Client: Which surface does this nanobody cover on its target, a polymerase beta nucleotidyltransferase domain-containing protein from Runella?

The target sequence is: MQSLTTIIQYLENSLFFQTYNLEKIGIFGSVAREEDANDLDLLIDGDPSDFKKWIQFKEKIEADLAIKVDIMFEKYADPIILYRAKKDLIYATRH

The starting nanobody is: QVQLQESGGGLVQPGGSLRLSCAASGTGGLSDLVGWYRQAPGKERELVASIESSGRANYAESVEGRFTISRDNVKNTLYLQMNSLKPEDTAMYYCRDIILGSWGQGTQVTVSS

Predicted complex (target, then binder):
């Protein structure tokens, strides 16, 4: 797994924000805590019904970073799970 | 802006070795995450290996144990040592600055009897 700093740099310097119409991408879980991780957990403010868009988003990150990506959609997440995720939350932001 | 130029490709017999080089020129040189991708005929481009500025590397399962990625932060050069080459390693190999999204032109590797 790449470092948290490298992952943030990757997300912030890619065309993700423009291509996927995002203003920020949340990182939580083990990666955000800088622990050993098997997955990259992302919090997205987007519409999960746009399946093709988010599959392409996920697959591009997985291809470039060689890691499994899990996406949580903020507006549709279980409130308890979202609350726990937000305790670790770190954002990559659009420049 | 960074410019990437690969070299070291060629024709090699199965079991052989090649060393690819990628020279980075321009502002800042190599970023914190760089890597090698490959594209075989009729297939999608895939990550082969990547390396952070710290030296931490990641490998595709298909090449782990046979290929070694390295970087020289002084010369701004990325390397791929390819050992125990197989016909399925035949592809165009591309250097990429993964943070900046920049690609090299590619260098052909052909593994054939």

Consultant: It covers the target's N-terminus, the helix carrying T6, Q9, Y10 and N13, and a second helical stretch around K60 and D64. Numbering runs sequentially along each chain, without an antibody scheme. All structures and binding outcomes here are computed predictions, and none is measured. Each mutant is compared with the template, the best design so far.

Client: Take the binder mutant L33V+I99E. In CDR1, L33 rests on target Q2 and T6; in CDR3, I99 lies against Q9, Y10 and N13.

Consultant: It ranks far lower, with no reliable pose. Shortening one hydrophobic side chain and charging another could each spoil the packing.

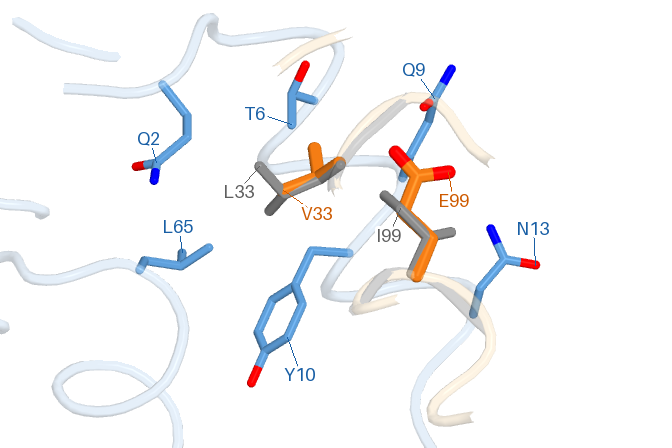
L33V+I99E overlaid on the template's pose near target Q2, T6 and Y10, with old side chains gray, new ones orange and target residues blue. Each close-up shows one of several predicted models, with close polar atoms joined by dashes; the discussion ignores those that don't recur across predictions.

Client: What about E52T+I98L? E52, in CDR2, hydrogen-bonds to target S3 and T6, while I98, in CDR3, touches Y10 and D64.

Consultant: Predicted binding is much weaker, and no convincing complex forms. Threonine probably cannot span glutamate's hydrogen bonds, though either mutation could be responsible.

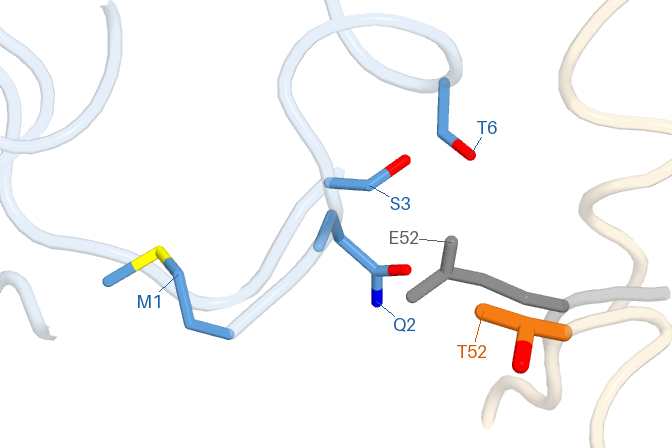
E52T beside target Q2, S3 and T6.

Client: And I99V alone, where isoleucine meets target Q9, Y10 and N13?

Consultant: That ranks lower. Valine keeps N13 and gains a backbone hydrogen bond to it, but loses Q9 and Y10. One carbon fewer seems to leave it short.

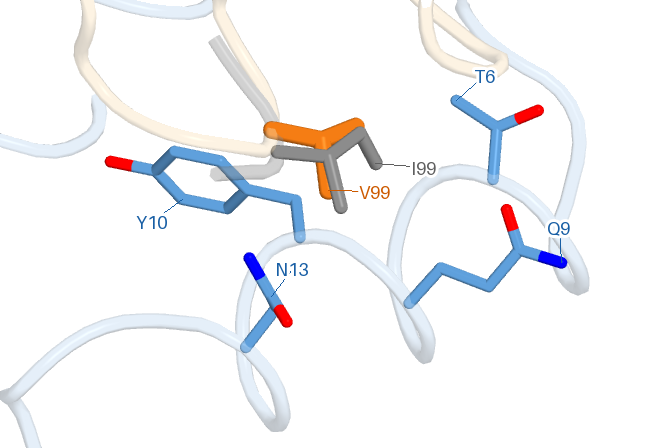
I99V with target Q9, Y10 and N13.

Client: In N58F+R96S, CDR2's N58 only grazes target M1 and Q2, and CDR3's R96 forms a salt bridge with D64, near K60.

Consultant: The mutant is predicted to bind more weakly. F58 packs against M1 and Q2, but S96 has no lasting contact. The missing salt bridge may outweigh any added packing.

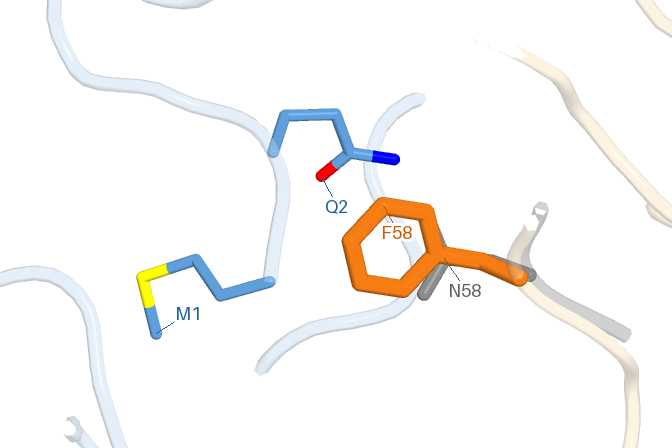
N58F next to target M1 and Q2.

Client: How does I98K+I99Q fare? Both isoleucines lean on target Y10.

Consultant: It falls far below the template and finds no dependable pose. Charged and polar groups probably suit that aromatic ring poorly.

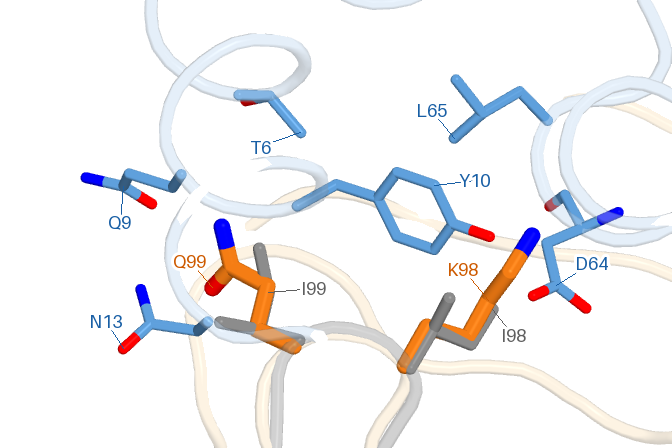
I98K+I99Q superimposed on the template's pose near target Y10, N13 and D64.

Client: Suppose the isoleucine against target Y10 and D64 becomes aromatic, with I98F?

Consultant: Much weaker binding is predicted, and the pose is uncertain. Phenylalanine is hydrophobic too, so its bulk or flat shape may be the problem.

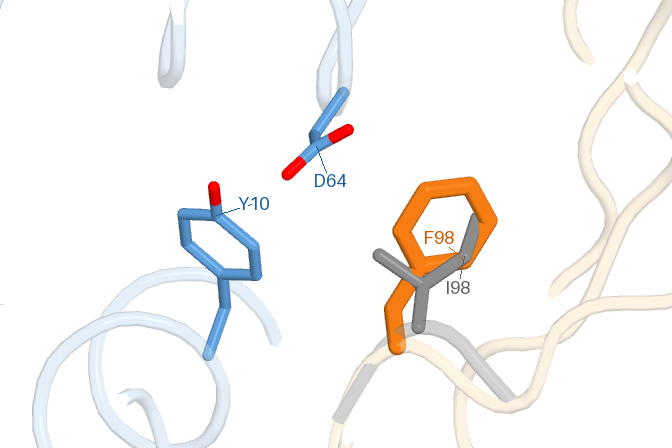
I98F placed on the template's pose beside target Y10 and D64.

Client: And I98N, against those same two residues?

Consultant: It also ranks far lower, without a settled pose. An amide likely cannot replace the nonpolar contact with Y10.

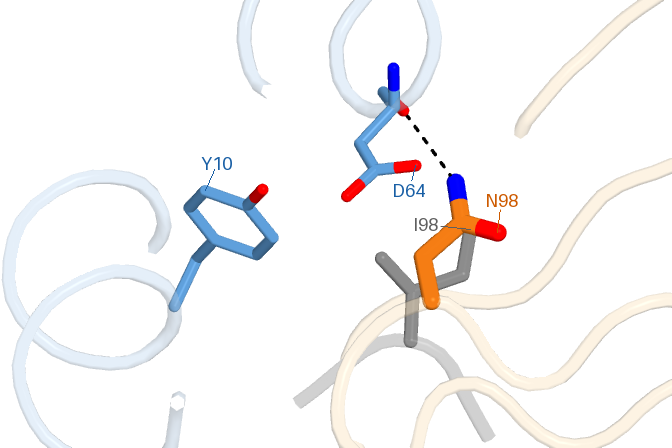
I98N near target Y10 and D64.

Client: Consider E52S+N58S. E52 bonds to target S3 and T6, and N58 brushes M1 and Q2.

Consultant: The pair ranks lower. S52 merely skims Q2, and S58 skims Q2 and A66. Binder D32 also shifts its hydrogen bond from Q9 to T6.

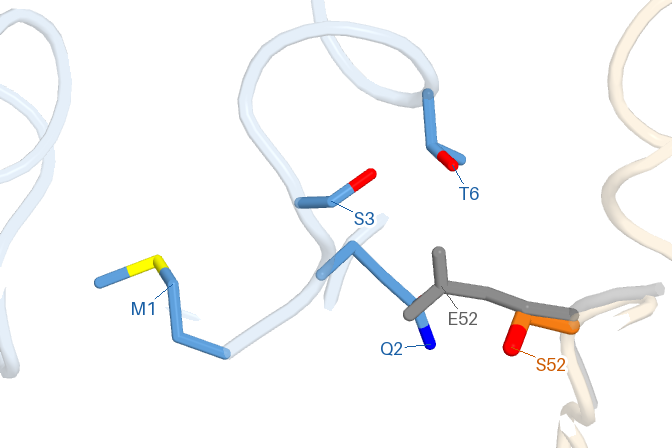
E52S with target M1, Q2, S3 and T6.

Client: What does E52S do by itself to that link with target S3 and T6?

Consultant: It is predicted to bind more weakly as well. Serine appears too short to reach either partner. Glutamate's carboxylate can accept hydrogen bonds from both hydroxyls and the S3 backbone, a good match for the start of a helix.

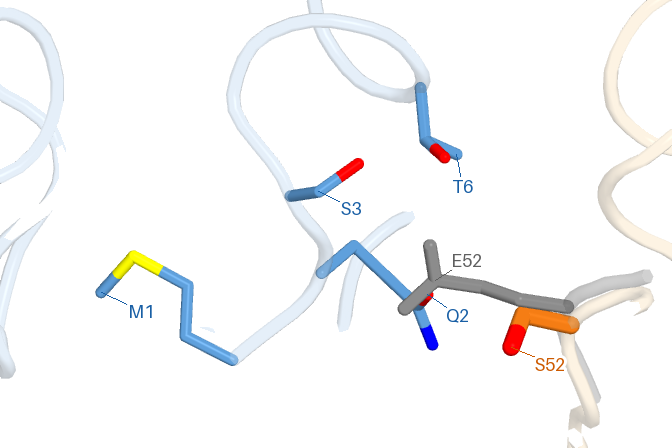
E52S facing target Q2, S3 and T6.

Client: How about I99Y, on the patch of target Q9, Y10 and N13?

Consultant: The ranking drops sharply, with no trustworthy pose. With valine also losing, this spot seems to need something close to isoleucine's size and shape.

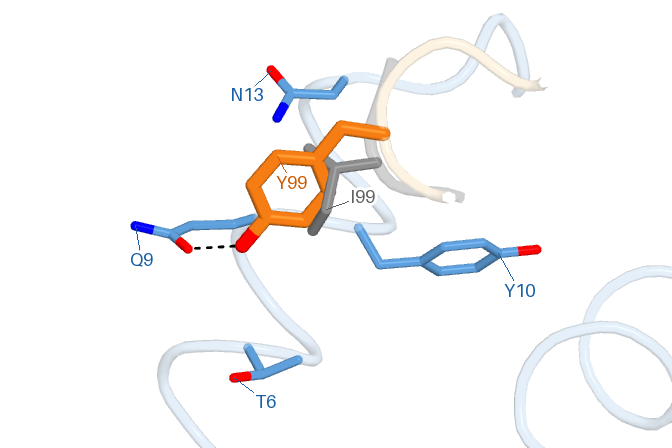
I99Y alongside target Q9, Y10 and N13.

Client: And N58L, where asparagine hardly reaches target M1 and Q2?

Consultant: This mutant is predicted to bind more tightly and becomes the template. Leucine packs on both, plausibly giving methionine a nonpolar partner. Phenylalanine made those contacts too, but its effect cannot be separated from R96S. In the binder's framework, Y37 moves its hydrogen bond to the D64 backbone and L47 meets A66. Those shifts also accompany I99V, so they alone are unlikely to explain the gain.

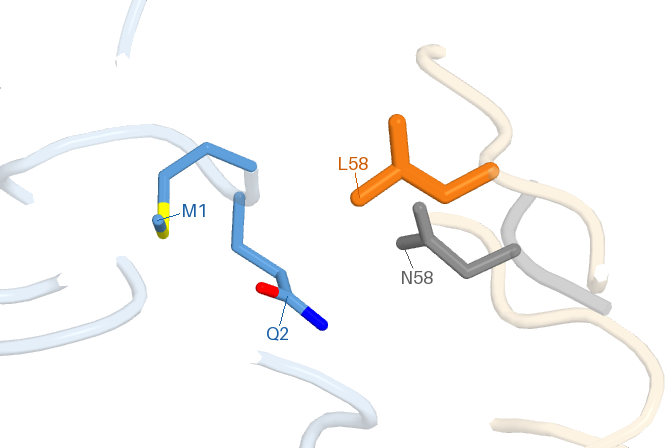
N58L beside target M1 and Q2.

Client: On that template, what of D32N+I98F? CDR1's D32 hydrogen-bonds to target Q9, and I98 now packs only on Y10.

Consultant: It ranks far lower and has no credible pose. I98F alone did likewise on the earlier template, so this says little about D32N.

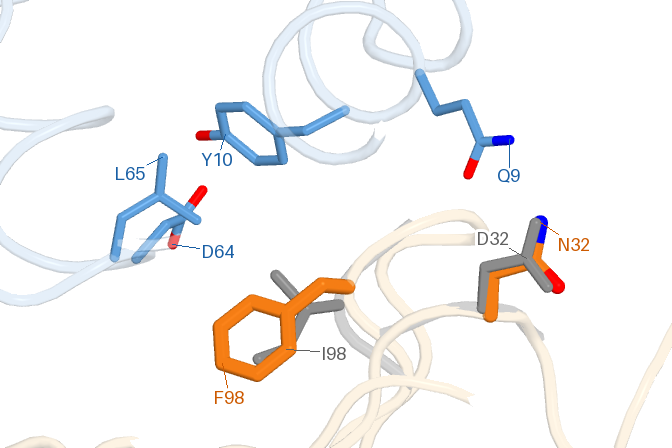
D32N+I98F overlaid on the template's pose near target Q9, Y10 and D64.

Client: Then I98L, swapping the residue on target Y10 for its isomer?

Consultant: Predicted binding weakens greatly. Leucine packs on D64 and leaves Y10, and a new hydrogen bond from binder S50 to Q2 does not compensate. With size unchanged, the position of the branch appears to matter.

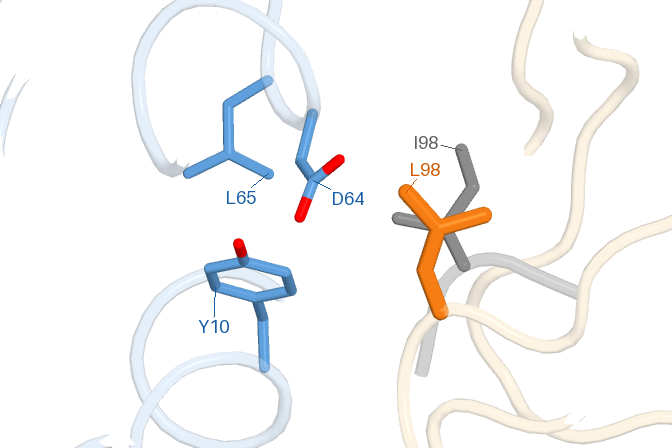
I98L with target Y10, D64 and L65.

Client: R96N replaces the arginine that pairs with target D64 and sits near the like-charged K60. What happens?

Consultant: The mutant ranks far lower. N96 makes no stable contact, which suggests the salt bridge is worth more than any relief from repulsion by K60.

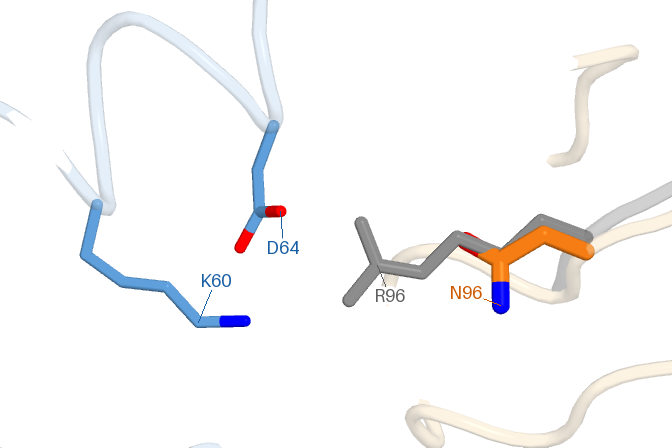
R96N near target K60 and D64.

Client: What about L58I+I99T? L58 covers target M1 and Q2, and I99 spans Q9, Y10 and N13.

Consultant: It is predicted to bind much more weakly. I58 keeps both contacts, whereas T99 holds only N13, and binder D32 trades its bond to Q9 for T6. The resemblance to I99V points toward position 99, though the mutations are not separated.

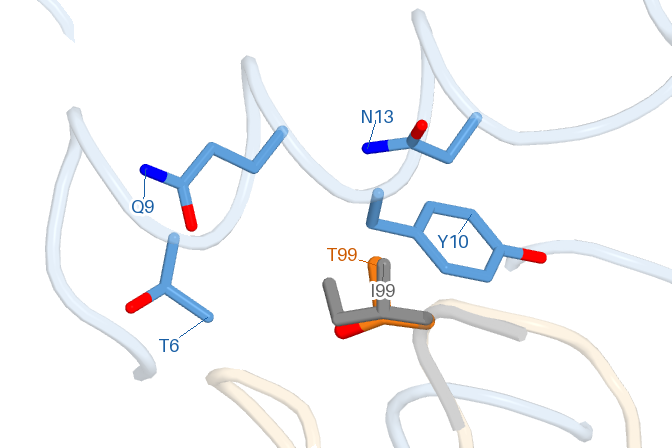
I99T beside target Q9, Y10 and N13.

Client: And I98M, putting a flexible chain where isoleucine meets target Y10?

Consultant: That lands far below the template, with no well-defined pose. Methionine is nonpolar but unbranched, and may not reproduce isoleucine's compact fit.

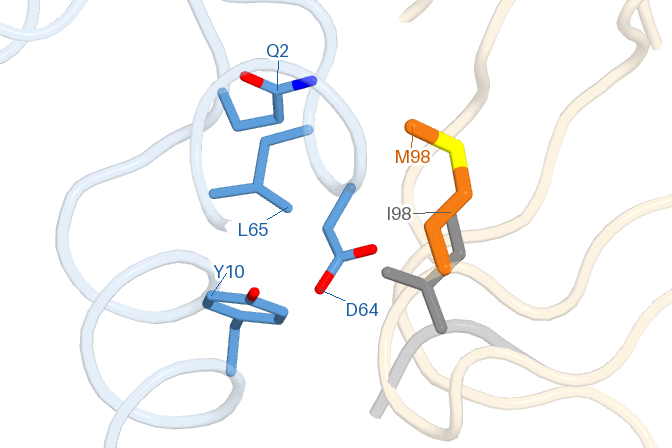
I98M among target Q2, Y10, D64 and L65.

Client: In G29A+A57T, neither G29 in CDR1 nor A57 in CDR2 steadily touches the target. How does it compare?

Consultant: It ranks higher, so both mutations join N58L in the template. Neither new residue makes a steady contact, and L58 loses Q2, so the contacts do not explain the gain. An effect on loop shape is possible, but neither mutation can be credited alone.

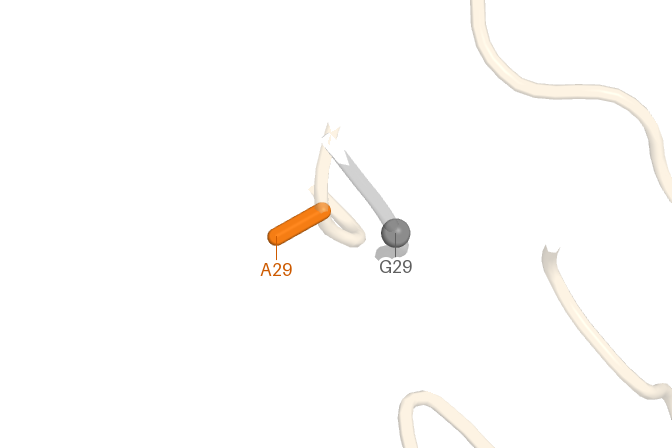
G29A, with no target residue close enough to be drawn.

Client: How does D32S+L33Q do? D32 bonds to target Q9, and L33 lies on Q2 and T6.

Consultant: Far weaker binding is predicted, with no reliable placement. Serine may fall short of Q9, and glutamine makes a nonpolar contact polar; either could be to blame.

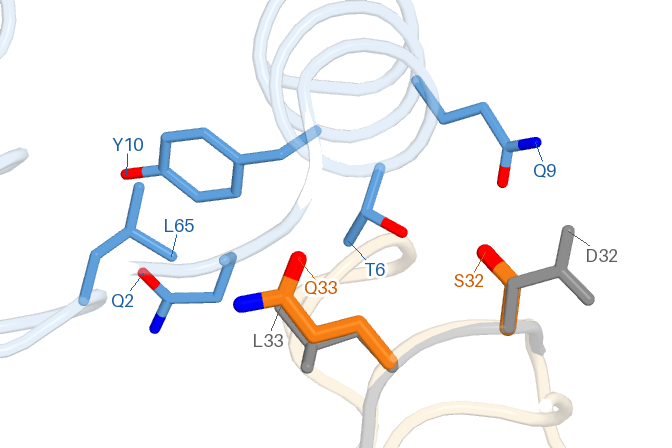
D32S+L33Q superimposed on the template's pose near target Q2, T6 and Q9.

Client: And I98Y, at the contact with target Y10?

Consultant: It ranks much lower and yields no convincing pose. As with phenylalanine, a ring seems not to fit here.

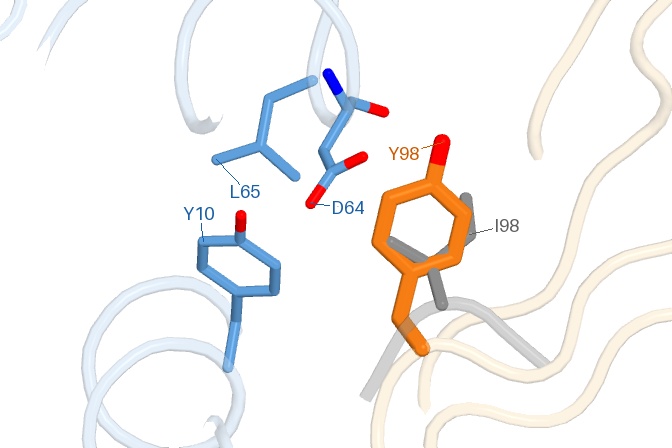
I98Y placed on the template's pose beside target Y10, D64 and L65.

Client: Which design comes out best overall?

Consultant: The one carrying G29A+A57T+N58L. It ranks far higher than the start, although its predicted interface is only moderately confident.

Its sequence is: QVQLQESGGGLVQPGGSLRLSCAASGTGALSDLVGWYRQAPGKERELVASIESSGRTLYAESVEGRFTISRDNVKNTLYLQMNSLKPEDTAMYYCRDIILGSWGQGTQVTVSS

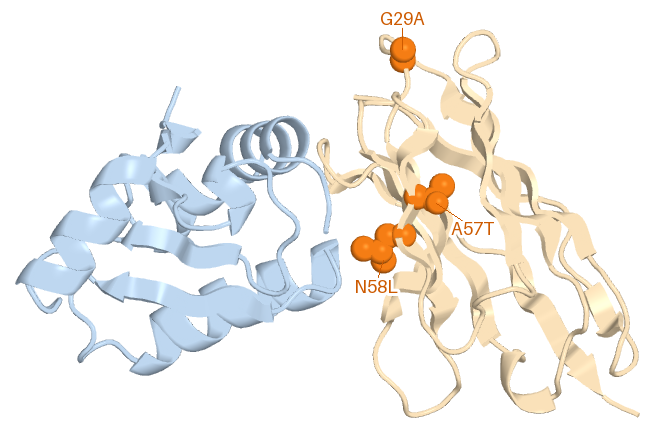
The final complex, with the target pale blue, the binder pale orange and side chains that differ from the start as orange spheres.

Client: So what does this target want from a binder?

Consultant: The predictions favor isoleucine at binder positions 98 and 99, both against target Y10, with I99 also reaching Q9 and N13. They favor long charged side chains at 52 and 96: glutamate to hydrogen-bond with S3 and T6, and arginine to pair with D64. At 58 they favor leucine over asparagine against M1. A29 and T57 help as a pair, for unclear reasons.

Binder D32 on Q9 and L33 on Q2 and T6 look worth keeping, though neither is changed alone. Framework Y37 and L47 cover target D64 to A66, and R56 bonds to the M1 backbone, but none of the three is varied. The predictions argue against shortening 52 or 96, and against aromatic, polar or even closely related aliphatic replacements at 98 and 99.